Researcher: A histidine stands in a surface loop of our target, a bacterial DUF7662 domain-containing protein, and a nanobody is modelled against the site around it.

The target sequence is: MKQRSAHTGTANSAMAKYDPLRDHLKNSATGTVTLSFARIDELVGGLPRSARTHRAWWSNHEGRHVQAQAWLAAGRTVTSVDLVREQVAFQRMA

The starting nanobody is: EVQLVESGGGLVQPGGSLTLSCAASGFTISGLLLAWYRQAPGKKRELVAGVWPSGYAFYMDSVKGRFTISRDNAKNSVYLQMNSLRAEDTAVYYCAAVGERFGNLFYWGQGTLVTVSS

A model of the two together, with the target as the first chain:
Amino acid sequence: MKQRSAHTGTANSAMAKYDPLRDHLKNSATGTVTLSFARIDELVGGLPRSARTHRAWWSNHEGRHVQAQAWLAAGRTVTSVDLVREQVAFQRMA
Amino acid sequence: EVQLVESGGGLVQPGGSLTLSCAASGFTISGLLLAWYRQAPGKKRELVAGVWPSGYAFYMDSVKGRFTISRDNAKNSVYLQMNSLRAEDTAVYYCAAVGERFGNLFYWGQGTLVTVSS
Repeated sequence: MKQRSAHTGTANSAMAKYDPLRDHLKNSATGTVTLSFARIDELVGGLPRSARTHRAWWSNHEGRHVQAQAWLAAGRTVTSVDLVREQVAFQRMA
Repeated sequence: EVQLVESGGGLVQPGGSLTLSCAASGFTISGLLLAWYRQAPGKKRELVAGVWPSGYAFYMDSVKGRFTISRDNAKNSVYLQMNSLRAEDTAVYYCAAVGERFGNLFYWGQGTLVTVSS
């Protein structure tokens, strides 16, 4: 489906969409933050089906994972994804 | 053994340009996310720019339009072209490579100092 994001070059909705996840992770003091898919869904205004069904969606360094920009900008990497329990762990890059 | 080594930092006037380089040894960068972070005195280290294995680059808003990240897998290196430098860009710049699809394996360089001053 074509995305009619507002701004050319920078305003793709995927980047702005995940800014609340970035901010949440930046504000967390613990070395590892584990969030449920439901919590992430609330933060970002809708977690896509691919995030709930494909581990690769949470990859730190494959493809053009614009969502990865959010946790990398927060100084974290994804260390585990559990599709059954619907959880993701984000660990601080020391 | 395994290293990232940054170079190209220095003293430059506002409005000037610098190119930072980062050479990897002991591992191959071609499948990894590469990034530049920076740390200004008294501040937390912050992401500046990154580049996926595909060559697609992304930038934090503070540097977008002024900095360009690029990678050269054949030379096992990543670069940061910094233009229109400002005093706020003064920091130690660190090269990073994210080594795992999922996990906390990553590599840091020791940093290169960029000072933007009149």

Numbering is sequential along each chain, with no antibody scheme. How do the two meet?

Modeller: Every structure and outcome here is a computed prediction, and none comes from an assay. The histidine is target H61, touched by binder L33, W52 and R101. In CDR3, binder F102 rests against target R55, W58, S59 and V81, while the framework covers target L72, A73 and M93. Each trial is compared with the best design so far, the parent sequence.

Researcher: What does Y56->D + G103->L do to the binder?

Modeller: It is predicted to bind worse. D56 gains a salt bridge to target R64, but L103 loses glycine's backbone hydrogen bonds to target T77 and V78, and neighbouring CDR3 bonds to target N60 also go. Those losses may outweigh the new charge pair.

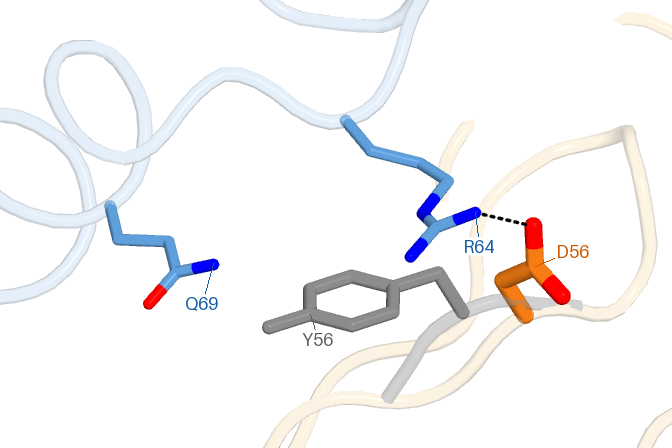
Y56->D beside target R64 and Q69, with the old side chain gray, the new one orange and target residues blue. Here and below, any dashes link polar atoms that lie close in one sampled model; the text goes by what most predictions agree on, which may be fewer bonds.

Researcher: What about L33->R, in CDR1?

Modeller: It is predicted to be deleterious. Leucine lies against target H61 and L72, whereas arginine meets target M15, A16 and K17 in a different binding pose. A long, charged side chain probably fits poorly in leucine's place.

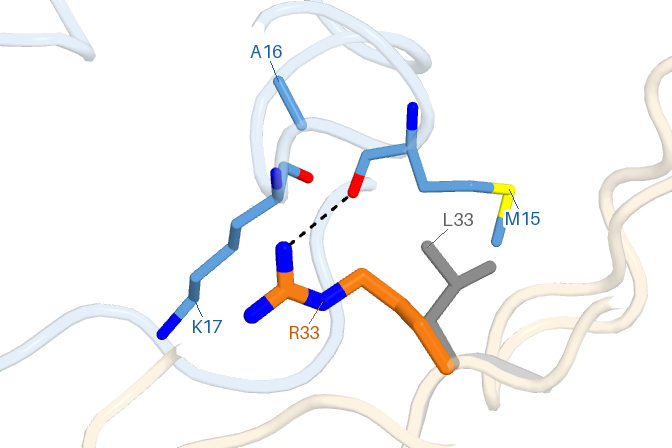
L33->R near target M15, A16 and K17, with the old binder superimposed on the new pose.

Researcher: And F102->N + G103->E?

Modeller: The variant is predicted to bind far worse and cannot be placed reliably. It replaces both the ring lying against target W58 and the glycine bonded to the target strand. Lost hydrophobic packing is a plausible cause, but the edits are not separated.

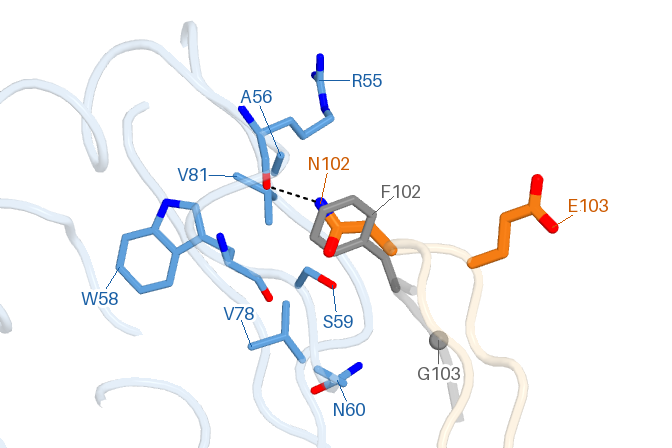
F102->N + G103->E with target R55, W58, S59, V78 and V81.

Researcher: How does Y56->F fare, in CDR2?

Modeller: It is predicted to be neutral and is not kept. Either ring leans on target R64, which suggests the hydroxyl adds little.

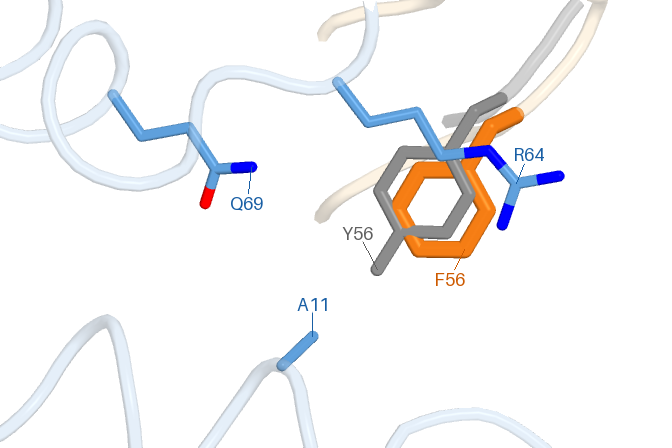
Y56->F beside target A11, R64 and Q69.

Researcher: What happens with W52->K + G99->T + R101->S?

Modeller: They are predicted to destabilize the complex greatly, leaving no trustworthy pose. In the parent sequence, W52 spreads across the target's H61 loop, R101 forms a salt bridge with target E62, and G99 only grazes target H61. Losing the broad ring and the charge pair together may be too costly.

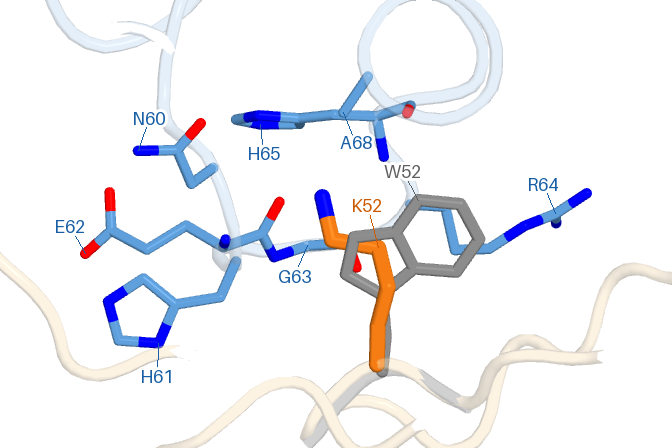
W52->K overlaid on the earlier pose, among target H61, E62, R64 and H65.

Researcher: And L32->N + N104->Y?

Modeller: The pair is about level by the score, so the parent sequence stays. Binder position 32 has little contact to lose. Y104 gives up a hydrogen bond to target T77, keeps touching Q91 and reaches T79, possibly an even trade.

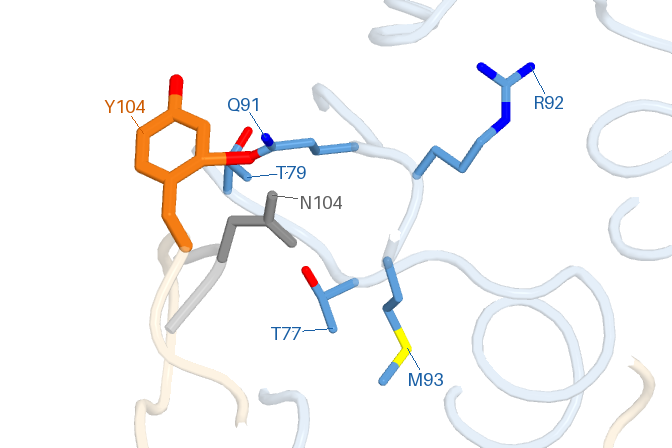
N104->Y with target T77, T79 and Q91.

Researcher: What of W52->N + F58->R + G103->F?

Modeller: Predicted binding is far worse, with no dependable arrangement of the chains. The edits remove aromatic rings from the target's H61 loop and Q69 while adding bulk beside its strand. Any of these could contribute.

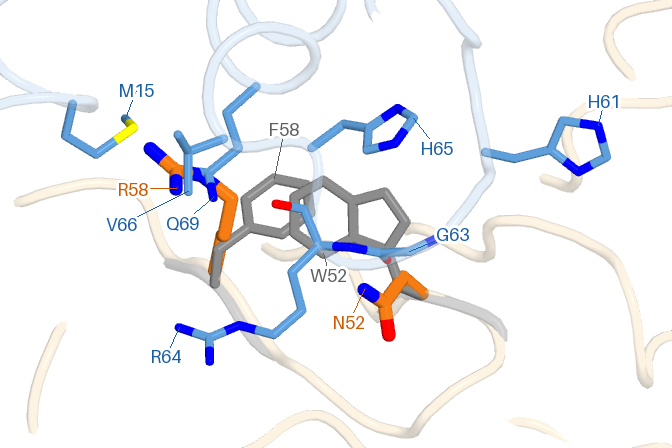
W52->N + F58->R overlaid on the earlier pose, near target H61, R64, H65 and Q69.

Researcher: What does Y56->F + R101->I + G103->S give?

Modeller: A design inferior by the score. S103 preserves the backbone bonds to the target strand, but I101 loses the salt bridge to target E62, and hydrogen bonds from binder E100 and N104 disappear. Since Y56->F alone is neutral, the cost probably involves the CDR3 edits.

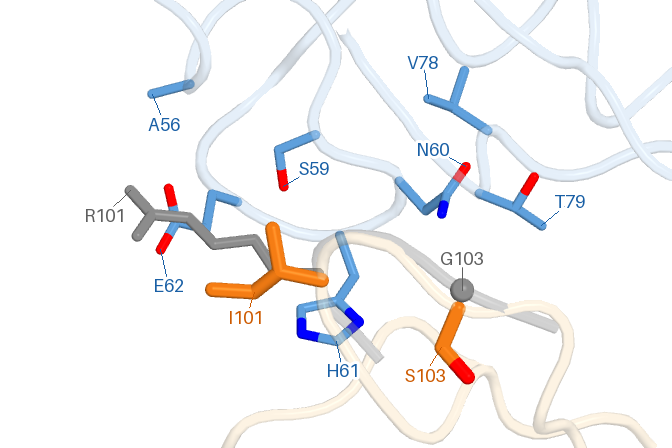
R101->I + G103->S with target N60, H61, E62 and V78.

Researcher: And G103->P by itself?

Modeller: It is predicted to bind better and becomes the parent sequence. Proline, which has no backbone NH, loses the bonds to target T77 and V78 and merely brushes T79. The pose shifts: binder P53 and S54 reach target E62, the serine through hydrogen bonds, while L33 and W52 give up some packing. Proline may restrict CDR3 to a favorable shape.

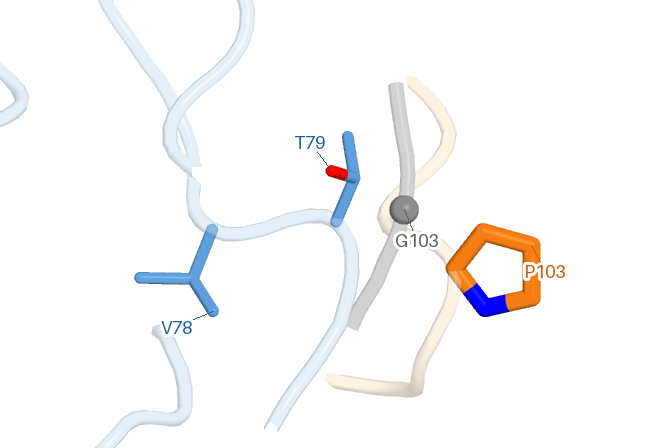
G103->P beside target V78 and T79.

Researcher: From there, what about W52->H + E100->H + N104->G?

Modeller: The combination is predicted to be strongly deleterious, and its placement is uncertain. It shrinks the ring spanning the target's H61 loop, changes a residue touching target N60 and H61, and removes a side chain now hydrogen-bonded to target N60 and V78. No edit can be blamed alone.

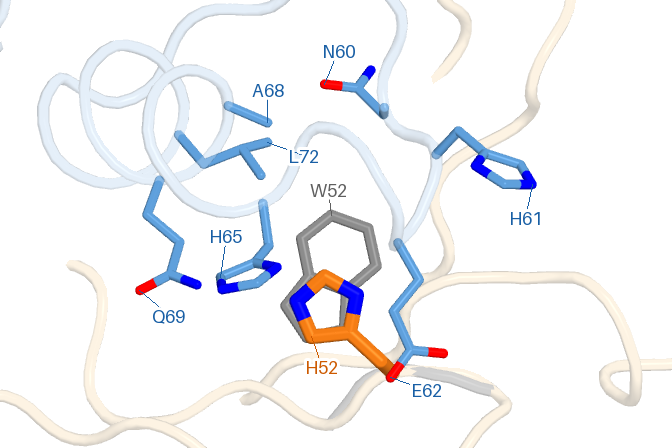
W52->H overlaid on the earlier pose, with target N60, H61, E62, H65 and A68.

Researcher: And W52->H + E100->Y + F106->Y?

Modeller: It is far inferior by the score, again without a reliable pose. Besides altering the same loop contacts, it adds a hydroxyl to the ring against target M93. The lost tryptophan is a shared suspect, but both trials also replace binder E100.

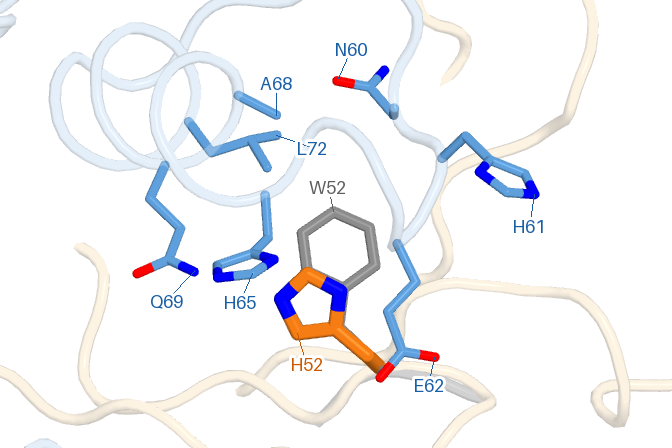
W52->H superimposed on the earlier pose, near target H61, H65, Q69 and L72.

Researcher: How does S54->D + Y56->G turn out?

Modeller: It is predicted to bind far worse. D54 swaps serine's hydrogen bonds to target E62 for a salt bridge with R64, and G56 loses tyrosine's packing against target H65. As the pose shifts, binder W52 leaves target N60, E62 and A68 for R64. Here the gains apparently fail to cover the losses.

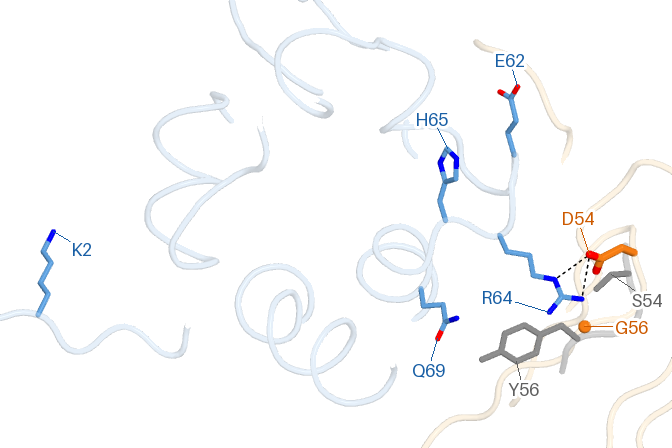
S54->D + Y56->G with target E62, R64 and H65.

Researcher: What about L32->Y + S54->D + Y56->G?

Modeller: This is predicted to stabilize the complex, and all three edits enter the parent sequence. D54 again pairs with target R64, and in the shifted pose binder L33 meets target H61 and binder L47 meets target L72. Only L32->Y distinguishes this from the previous trial, so it accounts for the reversal in this background. Yet Y32 makes no persistent target contact, so its contacts do not explain the effect.

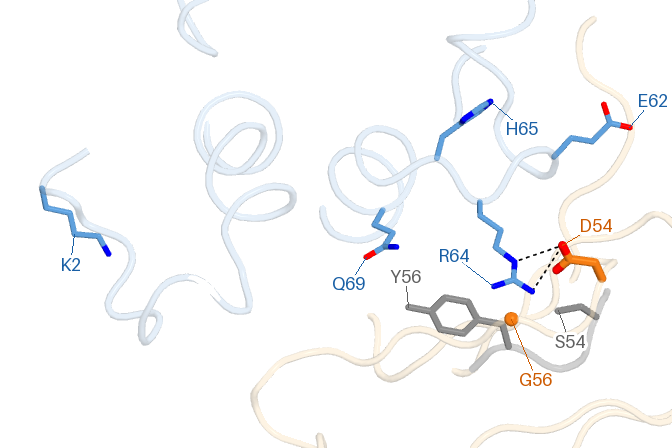
S54->D + Y56->G near target E62, R64, H65 and Q69.

Researcher: And N104->G + L105->R?

Modeller: The pair is predicted to be beneficial and is carried forward. Neither position steadily touches the target before or after. Elsewhere, binder E100 gains a backbone hydrogen bond to target H61, and binder W52 and R101 gain packing against target G63 and E62, respectively. The benefit may come indirectly, through the shape of CDR3.

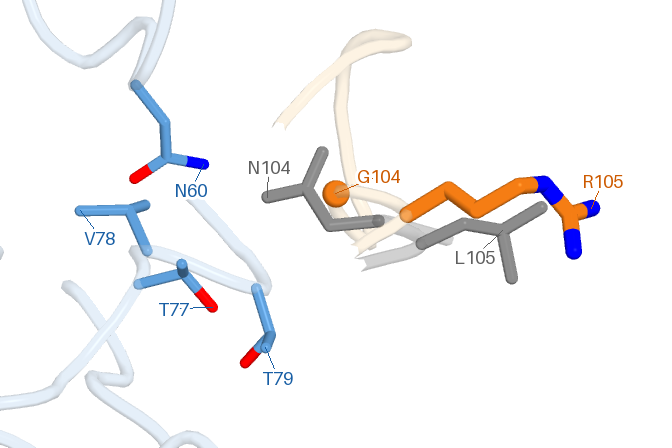
N104->G + L105->R with target N60, T77, V78 and T79.

Researcher: What does R101->E do?

Modeller: It is predicted to destabilize the complex. The salt bridge to target E62 goes, along with the recently gained contacts of binder W52 and E100. Glutamate would be expected to repel the acidic partner that arginine attracts.

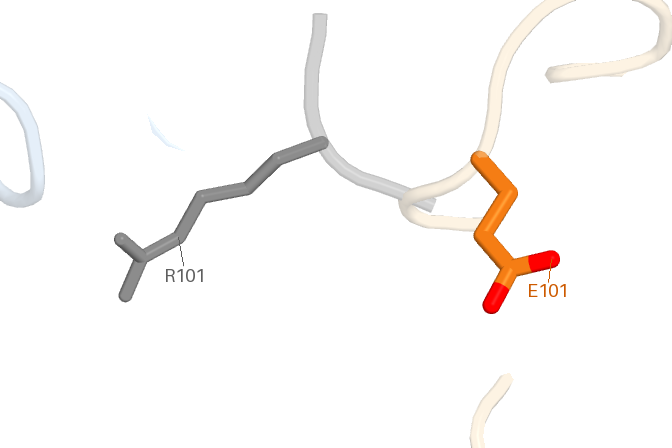
R101->E with the old binder superimposed on the new pose and no target residue near enough to draw.

Researcher: And F58->Q?

Modeller: That edit is predicted to be strongly deleterious, with no convincing pose. F58 lies against target Q69, a modest contact for so large an effect. Its flat ring may also support the surrounding binder surface in a way flexible, polar glutamine cannot.

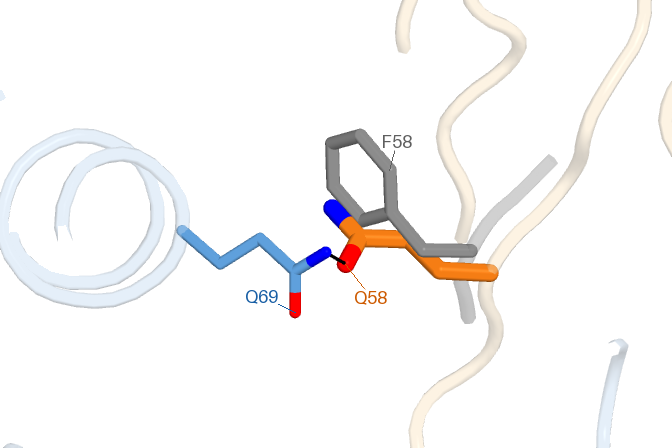
F58->Q beside target Q69.

Researcher: What about W52->Y + F58->N?

Modeller: It is predicted to bind far worse, and no pose can be trusted. Tyrosine offers the target's H61 loop less surface than tryptophan, and asparagine removes the ring beside target Q69. Given the previous trial, losing F58 could suffice.

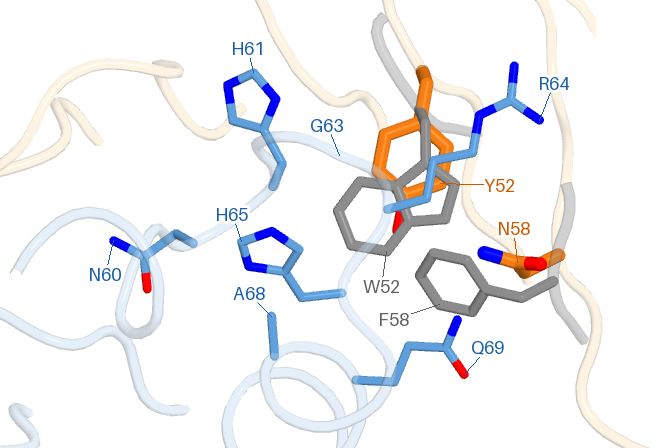
W52->Y + F58->N with target H61, G63, R64, H65 and Q69.

Researcher: Which design is best overall?

Modeller: The one carrying L32->Y + S54->D + Y56->G + G103->P + N104->G + L105->R. It is predicted to bind far better than the start, with a confidently modelled interface.

Its sequence is: EVQLVESGGGLVQPGGSLTLSCAASGFTISGYLLAWYRQAPGKKRELVAGVWPDGGAFYMDSVKGRFTISRDNAKNSVYLQMNSLRAEDTAVYYCAAVGERFPGRFYWGQGTLVTVSS

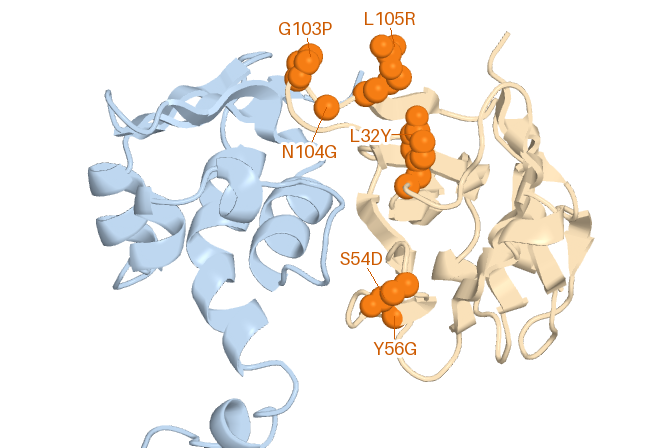
The final complex, with the target pale blue, the binder pale orange and side chains that differ from the start as orange spheres.

Researcher: What does this target want from a binder?

Modeller: The predictions favor a hydrophobic, largely aromatic face: binder W52 across the target's H61 loop, F58 against Q69, F102 against the patch around W58, and L33 against H61 and L72. Single edits support keeping L33 and F58, while the case for W52 and F102 rests on contacts and combined edits. Binder Y37, L47, F106 and W108 extend that face over target L72, A73 and M93.

They also favor complementary charges at the loop, with binder R101 facing target E62 and binder D54 facing target R64, although D54 with G56 helps only alongside Y32. In CDR3, proline is favored at 103, followed by glycine and arginine as a pair. The things to avoid are arginine at binder position 33, an acid at 101, polar replacements at 58, and combinations that sacrifice the large rings at 52 or 102.